# Recognition of Pcc1 by a designed nanobody

The target was transcription factor Pcc1 from Euryarchaeota: MMHEAIFTFETPDTGVIVRSLLPEAETDGAGRSWGTITETSESSFEIRIRAEDLTALRAALNTWLRLVQIAEEMVQTTKKAGRTNE

The starting nanobody, numbered sequentially along its chain, was: QWQLVESGGGLVQAGGSLRLSCTASGFTLSDYRTAWYRQTAGNEREWVAFILSNGFLVYAKSVKGRFTISRDNAKNTVYLQMNSLKPEDTAVYYCATEDIDSYDGEPDHWGQGTPVTVSS

This is the structural model for those sequences.
Amino acid sequence: MMHEAIFTFETPDTGVIVRSLLPEAETDGAGRSWGTITETSESSFEIRIRAEDLTALRAALNTWLRLVQIAEEMVQTTKKAGRTNE
Amino acid sequence: QWQLVESGGGLVQAGGSLRLSCTASGFTLSDYRTAWYRQTAGNEREWVAFILSNGFLVYAKSVKGRFTISRDNAKNTVYLQMNSLKPEDTAVYYCATEDIDSYDGEPDHWGQGTPVTVSS
Repeated sequence: MMHEAIFTFETPDTGVIVRSLLPEAETDGAGRSWGTITETSESSFEIRIRAEDLTALRAALNTWLRLVQIAEEMVQTTKKAGRTNE
Repeated sequence: QWQLVESGGGLVQAGGSLRLSCTASGFTLSDYRTAWYRQTAGNEREWVAFILSNGFLVYAKSVKGRFTISRDNAKNTVYLQMNSLKPEDTAVYYCATEDIDSYDGEPDHWGQGTPVTVSS
């Protein structure tokens, strides 16, 4: 049975985060789960996860949450560097 | 000793609101990812909302626009504001923490749960 979860994220940095994570959406490790990332507005995006069982769904969700956190932190670092150049 | 204590659950009419609280003792919540889960009888727990250790907010689609997660680091407390409640939101709500560095697929700490009943 295929399991699915859909999570929404709200951030002013949506476009940058979505673009940085798109390559991850095209890599399904081992074929037990699939993830897609979709920009739903200028300030929101969704991650949709499909998995063959709940264990795979949980693992994929946790992986995506780590990636989103890393991407957000990198965006903040870039913003700080940009401000110091002004 | 590490502890998570939920509060704020109860009985509410459909369309109503509740605010749940989850207070930690023995550890600092902001070092971890904190989540609200919920569980109905005979089903597995489902994710509701997360607040990442850096403060980033994540919601299940079923609750987006109705629920808001937040954290007060000074009080070591995470909240779940639940608005526009529906009977399908009836569940026991749990808060839990997950170590971002040593994740093994399950939350490391769980609260006792706080029951929420939404009557039609």

All structures and binding effects described here were computed rather than measured.

## Step 1. F56V+I100L

In the binder's CDR2 loop, Phe56 lay against target Phe9, Thr11, Phe45, Val68 and Glu72. In CDR3, Ile100 grazed target Arg66 and Gln69. Under F56V+I100L, predicted affinity rose sharply, and the variant became the baseline.

Val56 kept the contacts with Phe9, Thr11 and Glu72, and Leu100 settled against Gln69. Binder Leu52 now reached target Val68, and binder Asn54 hydrogen-bonded to the Gln69 backbone, although a salt bridge to target Glu46 was lost. The smaller valine may have let CDR2 sit closer to the target helix, but neither change was tested alone.

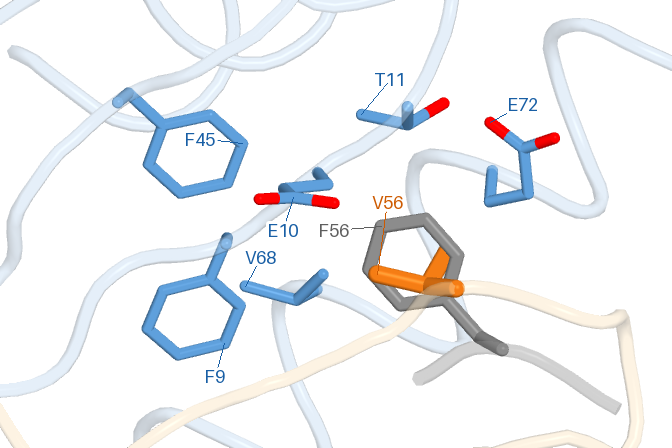
F56V (old side chain gray, new orange) among target Phe9, Glu10, Thr11, Phe45, Val68 and Glu72 (blue). Each close-up shows one of several predicted models, with close polar atoms joined by dashes; a bond that most other predictions lack is treated as absent in the text.

## Step 2. F50R+V56A+E106D

Binder Phe50 covered target Phe7, Leu61 and Leu65, Val56 met target Phe9, Thr11 and Glu72, and Glu106 brushed target Arg58. The variant was predicted to be a far worse binder than the baseline.

It could not be placed reliably. Arginine probably suited the hydrophobic patch poorly, since burying a charge is costly, and alanine offered little packing surface.

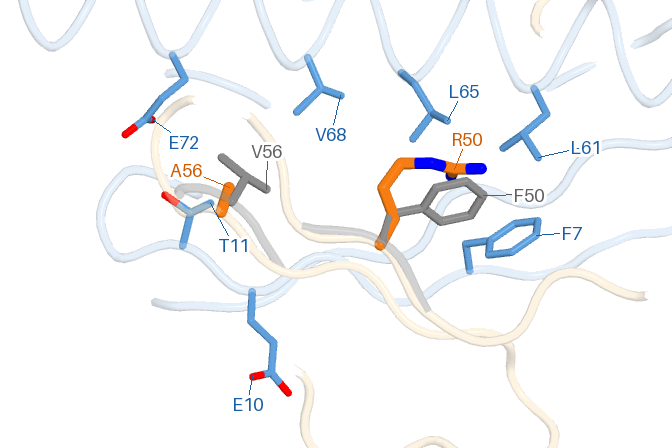
V56A and F50R overlaid on the baseline pose, near target Phe7, Thr11, Leu61 and Leu65.

## Step 3. L57I+E98D+G105D

Binder Leu57 paired with target Glu10 through a backbone hydrogen bond. Binder Glu98 and Gly105 skimmed target Asn62, the glycine also brushing Arg58. The modelled interaction suffered greatly.

Ile57 preserved the pairing, Asp98 made no lasting contact, and Asp105 met target Arg58 and Ala59. Binder Leu52 and Asn54 lost contacts with the helix, suggesting that the changes shifted CDR2.

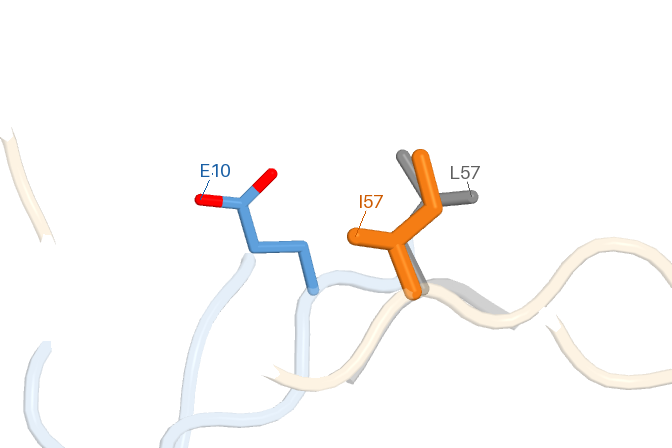
L57I beside target Glu10.

## Step 4. S53F+V56I+G105S

Binder Ser53 hydrogen-bonded to target Gln69, Val56 touched target Phe9, Thr11 and Glu72, and Gly105 made only glancing contacts. Carrying these changes, the binder formed a weaker predicted interaction than the baseline.

Phe53 rested on Gln69 without hydrogen bonds, Ile56 kept only Glu72, and Ser105 stayed peripheral. Binder Leu52 left target Val68, so the added bulk may have displaced the loop.

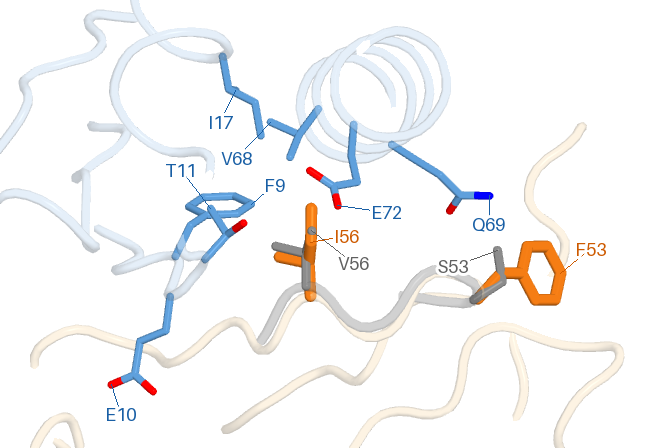
V56I and S53F near target Phe9, Thr11, Gln69 and Glu72.

## Step 5. R33Y+L52G+L57R

Binder Arg33 hydrogen-bonded to target Asn62 and leaned on Leu65. Binder Leu52 covered target Val68 and Gln69, while binder Leu57 paired with target Glu10. With these replacements, the nanobody was expected to bind far more loosely.

No dependable complex emerged. Glycine removed a hydrophobic side chain facing the helix, a plausible cause that could not be separated from the other changes.

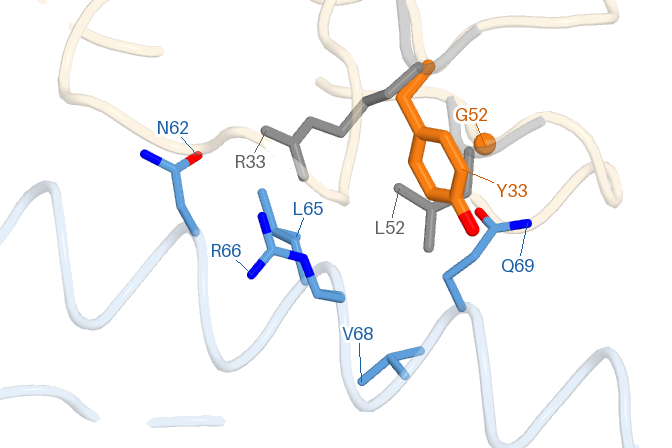
R33Y and L52G overlaid on the baseline pose, near target Asn62, Leu65, Val68 and Gln69.

## Step 6. R33M+F50M+V56N

Binder Arg33 and Phe50 shared target Leu65, with Phe50 also covering Phe7 and Leu61, while Val56 touched target Phe9, Thr11 and Glu72. What these changes produced was much weaker computed binding.

Both methionines reached Leu65, but Met50 missed Phe7, and Asn56 traded packing for a hydrogen bond to Glu72. New CDR3 contacts with target Arg58, including a salt bridge, apparently could not offset the loosening of CDR2.

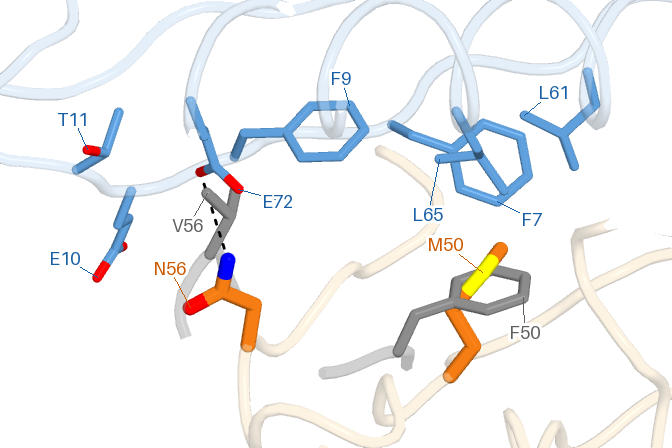
V56N and F50M near target Phe7, Phe9, Leu61, Leu65 and Glu72.

## Step 7. S53H+V58Y

Binder Ser53 hydrogen-bonded to target Gln69, and Val58 nestled among target Phe7, Phe9 and Leu65. Under S53H+V58Y, predicted affinity fell steeply.

The binding geometry was uncertain. Tyrosine may have been too large for the space between strand and helix, though histidine could also have contributed.

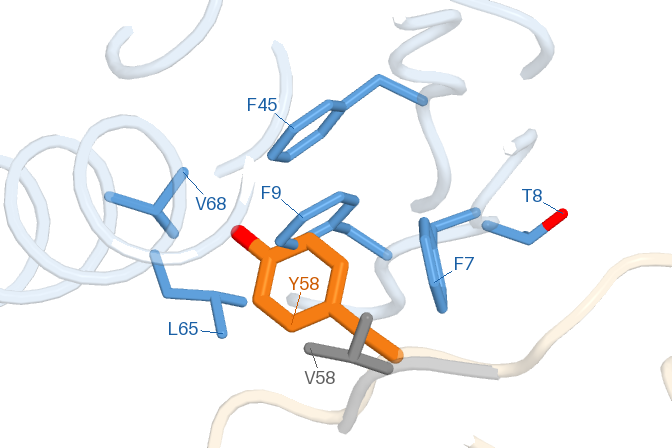
V58Y overlaid on the baseline pose, near target Phe7, Phe9, Phe45 and Leu65.

## Step 8. V56N+Y59T+E106Y

Binder Tyr59 paired with the backbone of target Thr8 and rested on Glu10. Binder Val56 lay against target Phe9, Thr11 and Glu72, and Glu106 grazed target Arg58. The variant was modelled as a much poorer binder than the baseline.

Its contacts could not be assigned with confidence. Asparagine and threonine plausibly reduced nonpolar packing along the target strand.

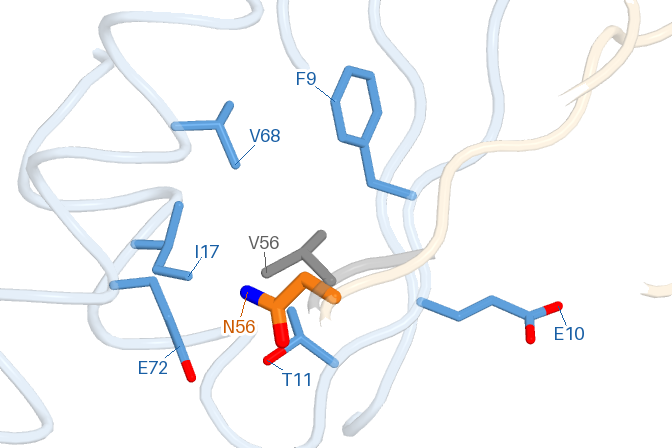
V56N overlaid on the baseline pose, near target Phe9, Thr11 and Glu72.

## Step 9. F50Y+S53V+Y59F

Binder Phe50 sat on target Phe7, Leu61 and Leu65, Ser53 bonded to target Gln69, and Tyr59 lay along target Thr8 and Glu10. The predicted interaction suffered severely.

No trustworthy arrangement was found. Each change added or removed a hydroxyl, and the one added at position 50 may have lacked a partner in its hydrophobic surroundings.

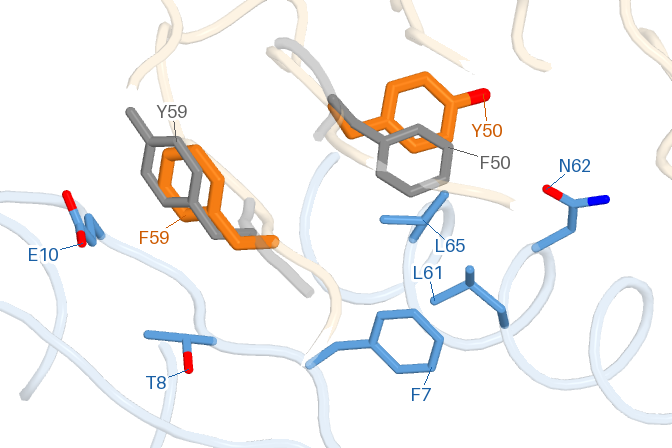
Y59F and F50Y near target Phe7, Thr8, Glu10, Leu61 and Leu65.

## Step 10. L52K+S53T

Binder Leu52 contacted target Val68 and Gln69, beside the hydrogen bonds from binder Ser53 to Gln69. Once both were replaced, the nanobody was predicted to bind far more loosely.

Its position remained unresolved. Threonine retained a hydroxyl, so a charged lysine facing Val68 seemed the likelier cause.

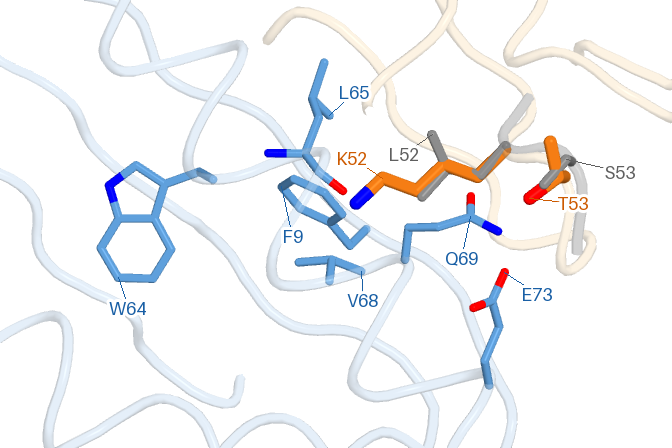
L52K and S53T overlaid on the baseline pose, near target Leu65, Val68 and Gln69.

## Step 11. R33T+V56N

Binder Arg33 engaged target Asn62 and Leu65, and Val56 spanned target Phe9, Thr11 and Glu72. The pair of changes produced much weaker predicted binding.

Thr33 made no steady contact, and Asn56 only brushed Phe9. Binder Trp47 lost target Phe7, and binder Leu52 left the helix. New salt bridges from binder Lys61 and Lys64 appeared to be poor substitutes for this packing.

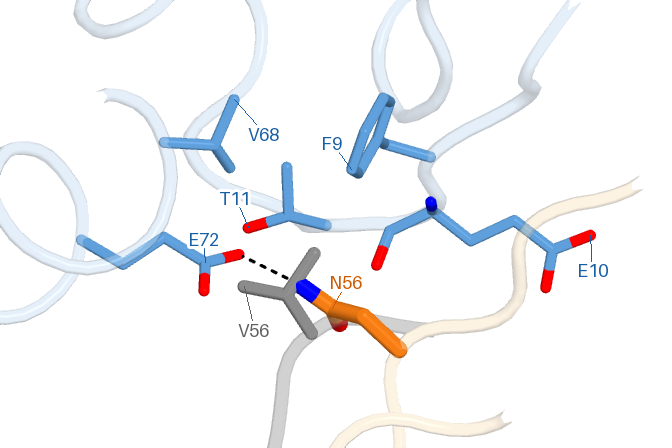
V56N near target Phe9, Thr11 and Glu72.

## Step 12. R33F+E106G

Binder Arg33 donated a hydrogen bond to target Asn62 and touched Leu65, while Glu106 scarcely reached target Arg58. Under R33F+E106G, computed affinity went down.

Phe33 kept Leu65 but lost the hydrogen bond, and Gly106 remained marginal. Losing that bond with nothing gained in return may have mattered, as may greater flexibility in CDR3.

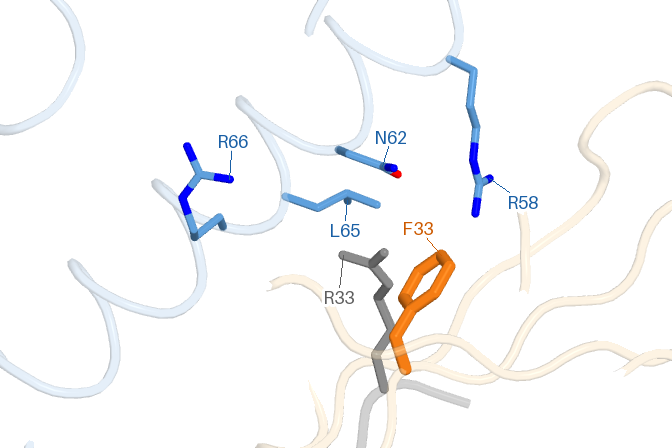
R33F near target Arg58, Asn62, Leu65 and Arg66.

## Step 13. L52V+L57V

Binder Leu52 lay on target Val68 and Gln69, and binder Leu57 paired with the backbone of target Glu10. The variant was expected to be a far worse binder than the baseline.

Modelling gave no convincing complex. Valine is hydrophobic but shorter than leucine, and at position 52 it may have fallen short of the helix.

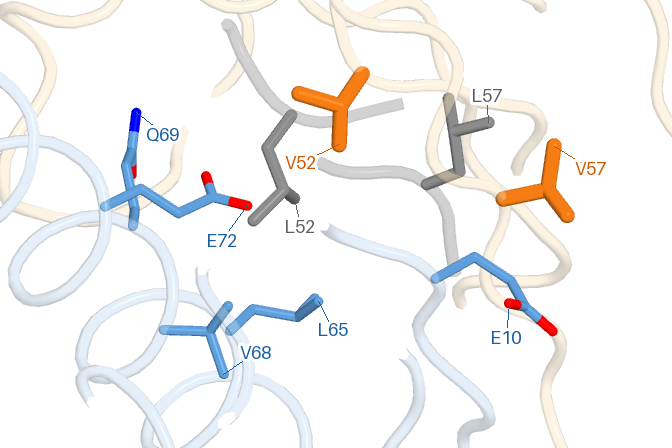
L52V and L57V near target Glu10, Val68 and Gln69.

## Step 14. V56N+V58S

Binder Val56 and Val58 both touched target Phe9, with Val58 also meeting Phe7 and Leu65. The computed interaction deteriorated greatly.

The variant had no well-defined placement. Two polar side chains were probably a poor match for this largely nonpolar surface.

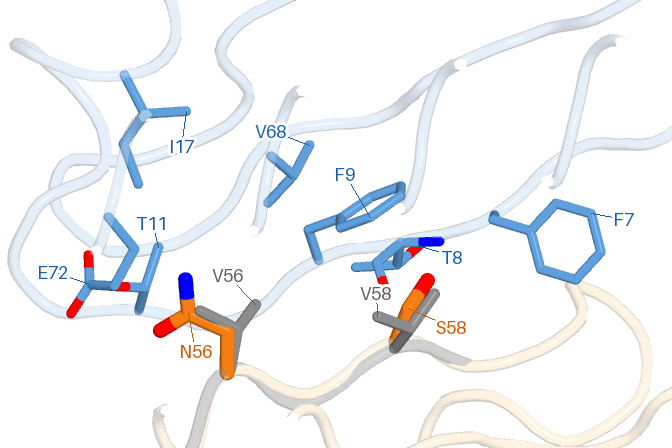
V58S and V56N overlaid on the baseline pose, near target Phe7, Phe9 and Thr11.

## Step 15. R33L+L52F+N54G

Binder Arg33 contacted target Asn62 and Leu65, and Leu52 covered target Val68 and Gln69. Binder Asn54 bonded to the Gln69 backbone and touched target Glu72. Carrying these changes, the binder formed a stronger predicted interaction and became the new baseline.

Phe52 spread across Leu65, Val68, Gln69 and Glu72, while the backbones of binder Gly54, Gly55 and Val56 hydrogen-bonded to Glu72. Leu33 only grazed Leu65, and the hydrogen bonds from binder side chains 33 and 53 disappeared. Broader aromatic packing and a turn eased by glycine may have outweighed those losses, though no change was isolated.

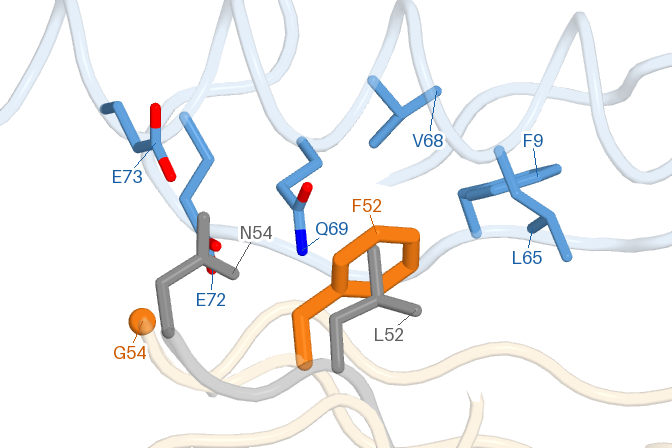
L52F and N54G near target Leu65, Val68, Gln69 and Glu72.

## Step 16. F52Y+G54D+L100I

Binder Phe52 lay along the helix, Gly54 bonded to target Glu72, and Leu100 touched target Leu65, Arg66 and Gln69. With all three replaced, the nanobody was modelled to bind far more loosely than the new baseline.

No reliable structure resulted. Aspartate may have repelled Glu72 or strained the turn, and the tyrosine hydroxyl may have been hard to accommodate.

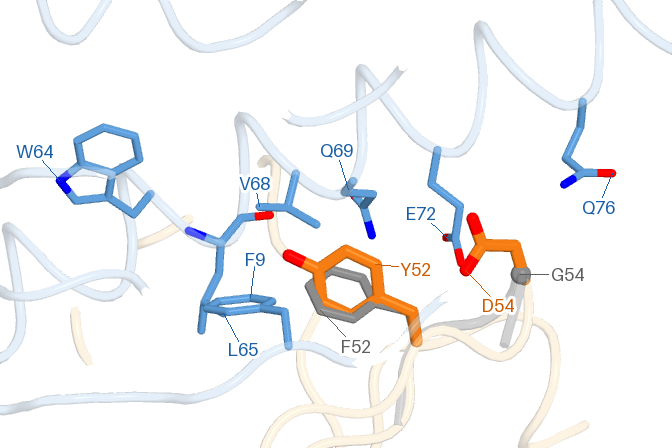
F52Y and G54D overlaid on the baseline pose, near target Leu65, Val68, Gln69 and Glu72.

## Step 17. L29F+V56F

Binder Leu29 had no lasting target contact, while Val56 touched target Phe9, Thr11 and Glu72 and bonded to Glu72 through its backbone. What L29F+V56F produced was much weaker predicted binding.

Phe29 stayed out of the interface. Phe56 reached target Glu10, Phe45 and Val68, but the backbone bonds from binder residues 54 to 56 to Glu72 vanished. The ring probably displaced the turn, consistent with step 1, although an indirect effect of Phe29 remained possible.

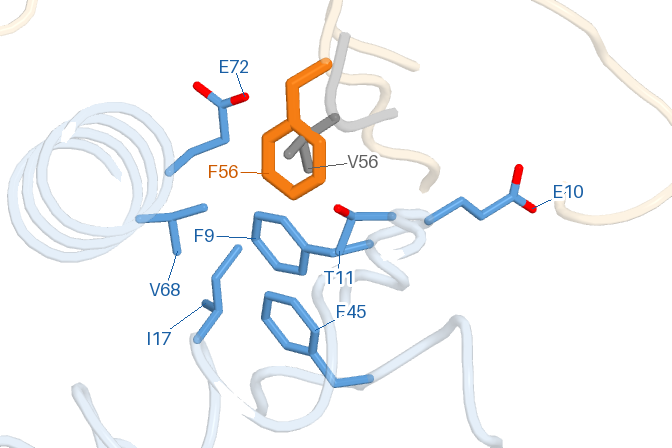
V56F near target Phe9, Glu10, Thr11, Phe45, Val68 and Glu72.

## What the predictions favored

The best design came from step 15 and carried R33L+L52F+N54G+F56V+I100L: QWQLVESGGGLVQAGGSLRLSCTASGFTLSDYLTAWYRQTAGNEREWVAFIFSGGVLVYAKSVKGRFTISRDNAKNTVYLQMNSLKPEDTAVYYCATEDLDSYDGEPDHWGQGTPVTVSS

It was predicted to bind far better than the start, with moderate confidence in the modelled interface.

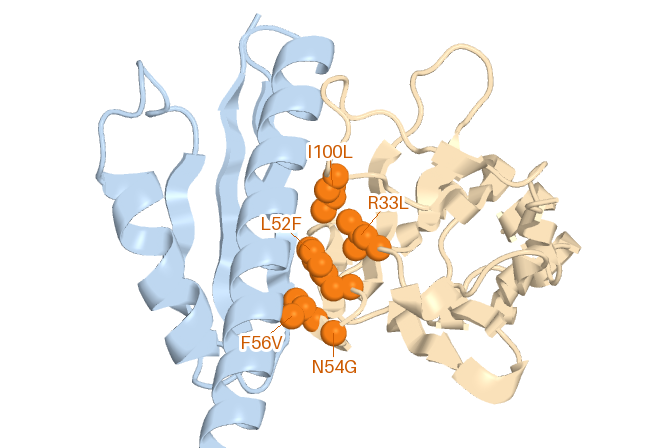
The final complex, with the target pale blue, the binder pale orange and side chains that differ from the start as orange spheres.

The predictions favored a binder that joined the target strand and covered the neighboring helix. Binder Leu57, Tyr59 and Lys61 made backbone pairs with target Glu10, Thr8 and Ile6. The binder's aromatic Trp47 and Phe50 and compact Val58 covered the hydrophobic patch around target Phe7, while its Glu44 and Lys64 formed salt bridges to target Arg58 and Glu10.

Along the helix, the favored binder had phenylalanine at 52, leucine at 100, and glycine at 54 with valine at 56 in a turn presenting its backbone to target Glu72. Because changes always came in groups, these preferences remained inferences. The predictions disfavored variants with charged, hydroxyl-bearing or smaller side chains at 50 or 52, polar or bulky ones at 56 or 58, or an acid at 54.